Designing a minibinder against a 2'-5' RNA ligase

The target is a 2'-5' RNA ligase from Pseudomonadota, or possibly one domain of it. Its site combines strands bearing aromatic and polar side chains with a helical stretch and several loops.

Target sequence: MDGLIDCSKGPTVHPTLYTVAYPSCAPQDMLAIDTWRAANDPTGHALVRPHFTLVFASNAVDEATYLAHVAAVAARTAPITFHCRYAMLGADAHSPRAHAYLVPDEGYAALSLLHDALYTGALADALRLDLPYTPHITVGTFESAPMARAWCAERNQAGVSVPGQVAALWVGQVVDGRFEHRGQFDLMG

Starting minibinder, 63 residues: RDIEELFSNLSGEEMDRMLDEVVSYMNNHKDLSYIMYILGDVFGMDDDDIKEIFRFLIRLIYL

The binder meets the site mainly through its second helix, its fourth helix and its C-terminus. All structures here are computed, and every effect on binding is estimated from the modelled interface rather than measured.

1. F54→Y adds a hydroxyl to a fourth-helix ring that rests against target H94. Predicted affinity is essentially unchanged, and the starting design stays. The tyrosine keeps the packing and hydrogen bonds to H94, a bond that may do little more than replace one to water.

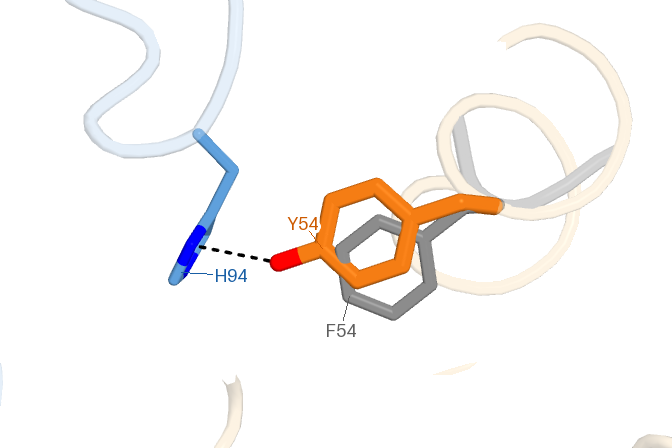
F54→Y beside target H94, with the old side chain gray, the new one orange and the target blue. These views use one predicted model apiece and draw its polar contacts as dashes; the discussion ignores those that don't recur across predictions.

2. L19→Q replaces a second-helix leucine that only grazes target Y18 and V174. Predicted affinity decreases sharply, and the variant cannot be placed reliably on the target. Such light contacts hardly explain the loss, so the leucine may support the binder's own hydrophobic packing.

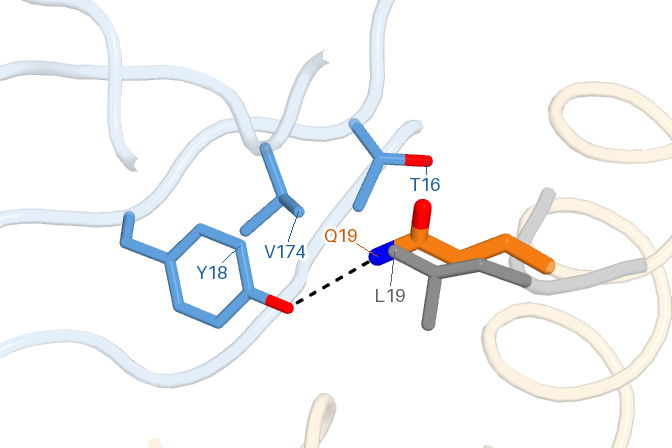
L19→Q with target T16, Y18 and V174.

3. R59→Y removes a fourth-helix arginine that forms a salt bridge with target D41 but lies near the positive charge of target R37. Predicted affinity increases, making this the best design so far. The tyrosine lies against D41 and hydrogen bonds both to it and to the backbone of target G44. It probably preserves a polar anchor while relieving charge repulsion.

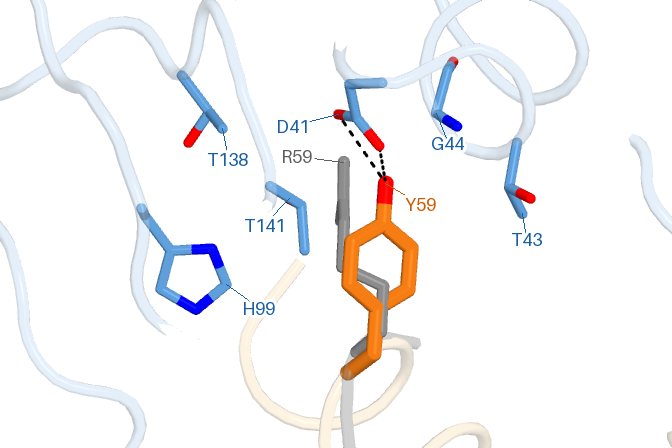
R59→Y with target D41, T43, G44, H99, T138 and T141.

4. S24→G/L60→Q changes a second-helix serine that hydrogen bonds to target N59 and a fourth-helix leucine whose backbone bonds to target Y18. The result is a large decrease in predicted affinity, with no dependable model of the complex. Glycine may loosen the helix, or glutamine may disturb nonpolar packing, but their effects cannot be separated.

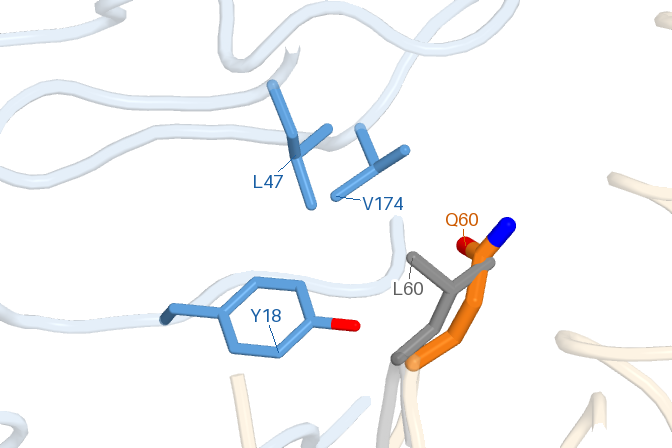
L60→Q with target Y18, L47 and V174.

5. F56→W/L63→M alters a fourth-helix ring touching target T43 and the terminal leucine, which sits against target Y18, V48 and F179. Predicted affinity decreases. The tryptophan scarcely reaches T43, while the methionine exchanges V48 for target L47, and binder M26 loses a backbone bond to target R128. The larger ring may fit poorly, although neither mutation is tested alone.

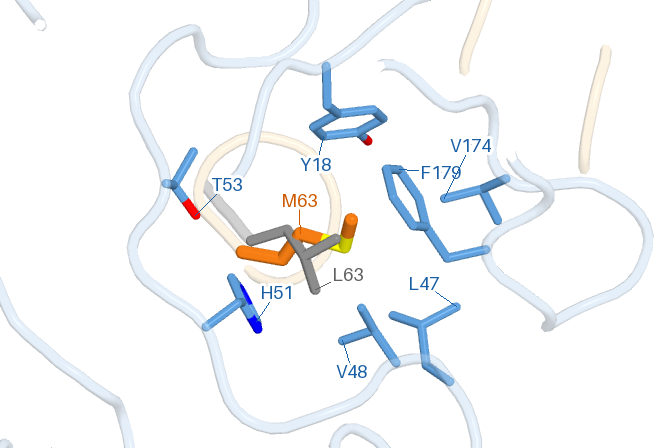
L63→M with target Y18, L47, V48, H51, T53, V174 and F179.

6. Y25→F/H29→N changes a second-helix tyrosine with no lasting target contact and a loop histidine whose backbone bonds to target R128. Predicted affinity holds about level, and the pair is not kept. Neither new residue engages the target consistently, which suggests that this loop bond contributes little.

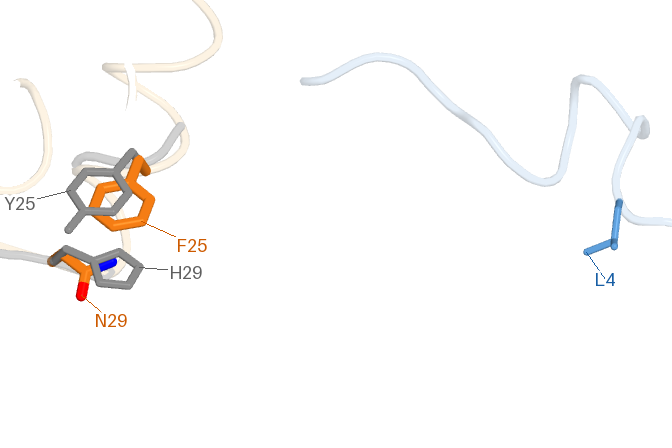
Y25→F/H29→N with target L4.

7. Y34→I replaces a binder loop residue that makes no stable contact with the target. Predicted affinity decreases. Isoleucine makes none either, so the contacts leave the result unexplained, though an effect on the loop's shape is possible.

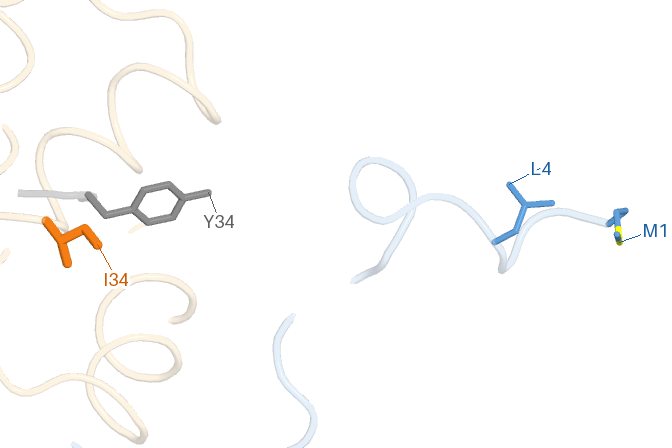
Y34→I with target M1 and L4.

8. E13→W/F54→D changes a second-helix glutamate without a regular target partner and the ring that now only brushes target H94. Predicted affinity decreases steeply. Neither replacement holds a contact, the binder shifts, and its M26 and L63 lose interactions with target R128 and V48, respectively. Since tyrosine is tolerated at position 54, trading a ring for a charge may be responsible, but the tryptophan could also contribute.

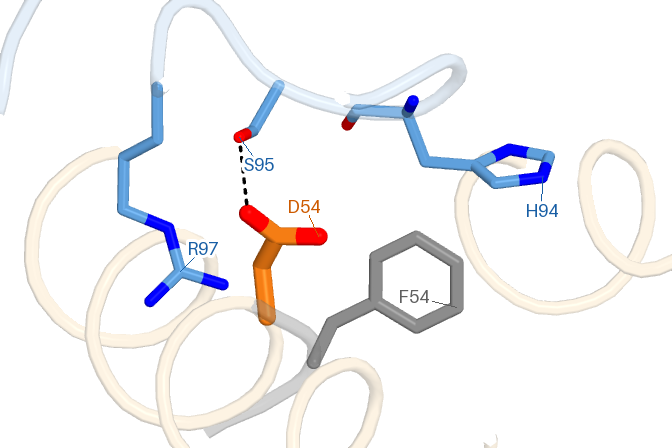
F54→D with target H94, S95 and R97.

9. I58→M/L63→M changes a fourth-helix isoleucine lying against target H94 and, again, the leucine beside target Y18, V48 and F179. Predicted affinity increases, and both mutations join R59→Y in the best design so far. Binder M58 still touches H94. Binder M63 nestles among target Y18, L47, V174 and F179, retaining backbone bonds to target H51 and T53. Flexible methionines may conform better to these surfaces. Because L63→M also appears in variant 5, the different outcomes probably reflect its partner mutations.

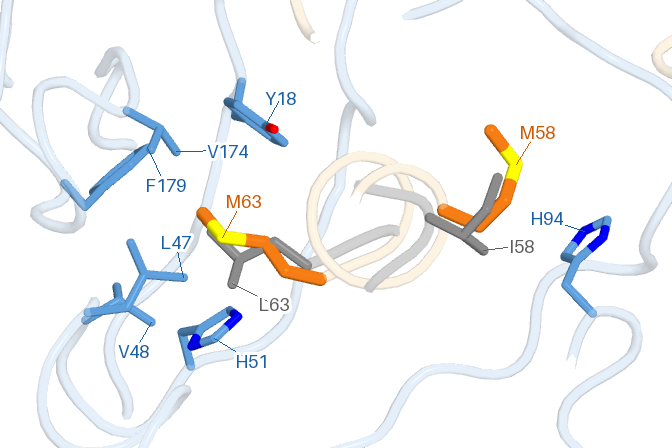
I58→M/L63→M with target Y18, L47, V48, H51, H94, V174 and F179.

10. D20→Y/K30→M replaces a second-helix aspartate, which hydrogen bonds to target T16 and through its backbone to target N59, and a loop lysine that skims target R128. This variant shows a decrease in predicted affinity. The tyrosine leans on target V13 and N59 and keeps the backbone bond, but the bond to T16 disappears, as does one from binder D16 to target D176. A bulky ring may suit this polar patch poorly, though the methionine's share is unknown.

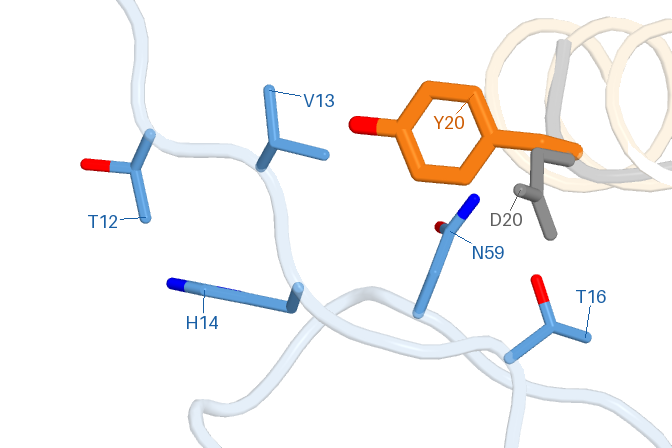
D20→Y with target T12, V13, H14, T16 and N59.

11. R55→K/I61→F changes two fourth-helix residues: an arginine touching target S95, and an isoleucine that fits against target A57 and bonds to it backbone to backbone. Predicted affinity decreases greatly, and no trustworthy binding arrangement emerges. Lysine conserves the charge, so the likelier cause is a phenyl ring too large to let the backbones meet.

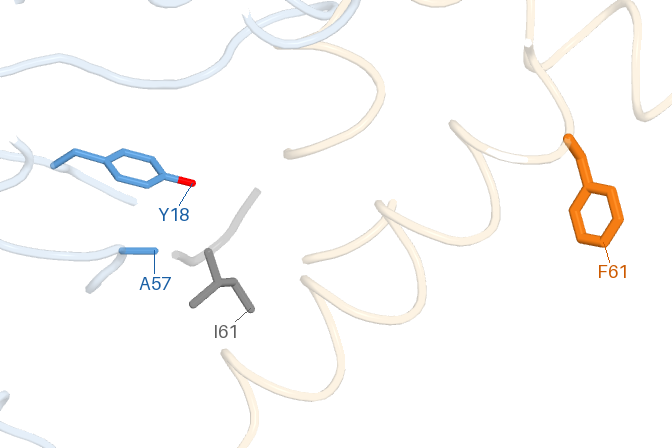
I61→F, laid onto the earlier design's pose, with target Y18 and A57.

12. R55→Y alone replaces the arginine beside target S95. There is little change in predicted affinity, and arginine stays. The tyrosine spreads across target H94, S95 and P96. This position apparently needs no positive charge, and broader contact brings no clear benefit.

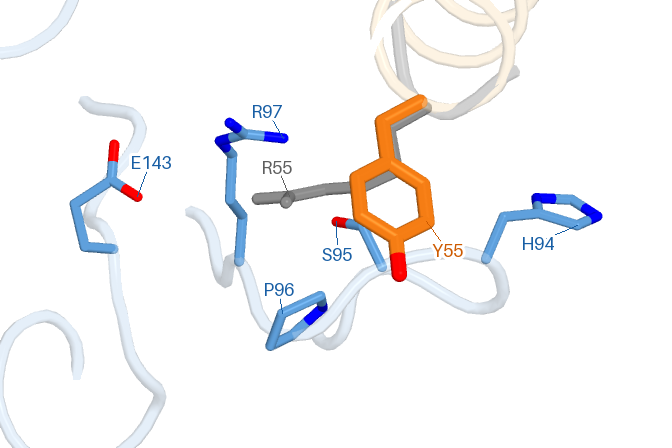
R55→Y with target H94, S95, P96, R97 and E143.

13. D20→N neutralizes the aspartate that bonds to target T16 and, by its backbone, to target N59. Predicted affinity remains about the same, so the mutation is not carried forward. Asparagine preserves both bonds and adds a side-chain bond to N59. Together with variant 10, this suggests that compact size and hydrogen bonding matter more here than charge.

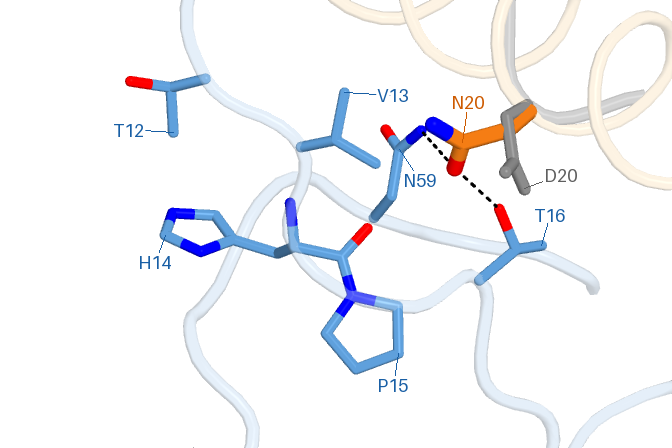
D20→N with target T12, V13, H14, P15, T16 and N59.

14. I61→L moves a side-chain branch in the residue that touches target A57 and pairs with its backbone. A large decrease in predicted affinity follows. Leucine loses the backbone bond and makes only glancing contact with target Y18, F56, A57 and R128, while binder Y62 parts from target F56. Since the two side chains are equal in size, shape appears decisive, which also strengthens the suspicion of phenylalanine in variant 11.

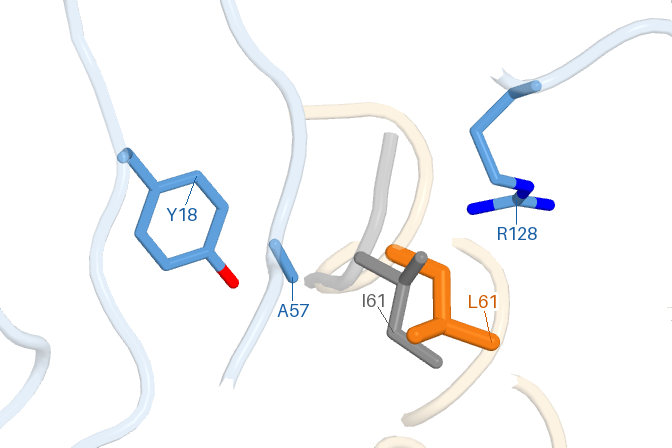
I61→L with target Y18, A57 and R128.

15. I38→F/V42→Q changes two third-helix residues, neither in sustained contact with the target. Predicted affinity increases, and both mutations are kept. The new side chains also lack sustained contacts, but binder R55 gains a backbone bond to target R97, and binder Y59 now touches target T141. The pair may adjust how the fourth helix is presented, although no direct contact explains the gain.

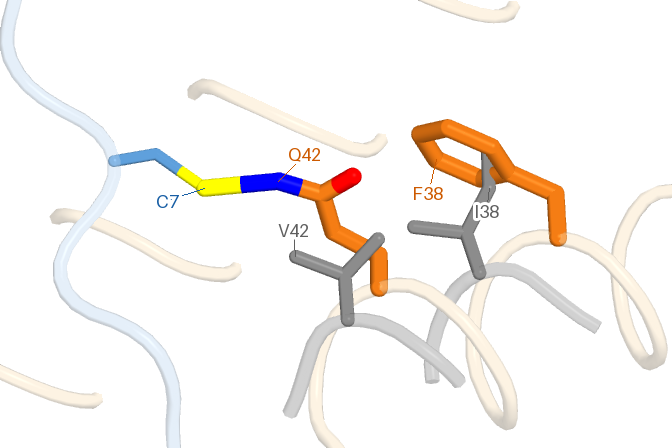
I38→F/V42→Q with target C7.

Variant 15 is the best design overall. It carries I38→F/V42→Q/I58→M/R59→Y/L63→M, and has a confidently modelled interface and a large increase in predicted affinity over the start.

Final sequence: RDIEELFSNLSGEEMDRMLDEVVSYMNNHKDLSYIMYFLGDQFGMDDDDIKEIFRFLMYLIYM

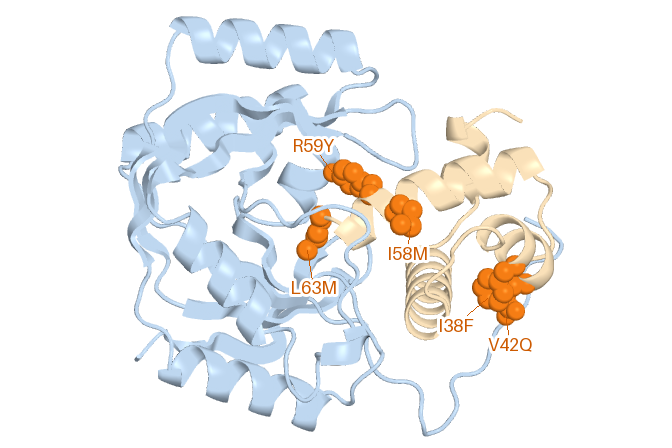
The final complex, with the target pale blue, the binder pale orange and side chains that differ from the start as orange spheres.

The predictions favor a binder anchored by its fourth helix and C-terminus. Position 61 calls for isoleucine, paired with the backbone of target A57, and position 59 for tyrosine, bonded to target D41 and G44. Methionines at 58 and 63 are favored as a pair, one against target H94 and the other among target Y18, L47 and F179. Position 54 accepts phenylalanine or tyrosine, and position 55 arginine or tyrosine. On the second helix, aspartate or asparagine at 20 suits target T16 and N59. Away from direct contact, the models prefer phenylalanine at 38 together with glutamine at 42, and tyrosine over isoleucine at 34.

The clearest things to avoid are leucine at binder position 61 and glutamine at 19. With less certainty, because each comes with a second mutation, the predictions also disfavor glycine at 24, aspartate at 54, glutamine at 60 and bulkier aromatic side chains at 20, 56 and 61.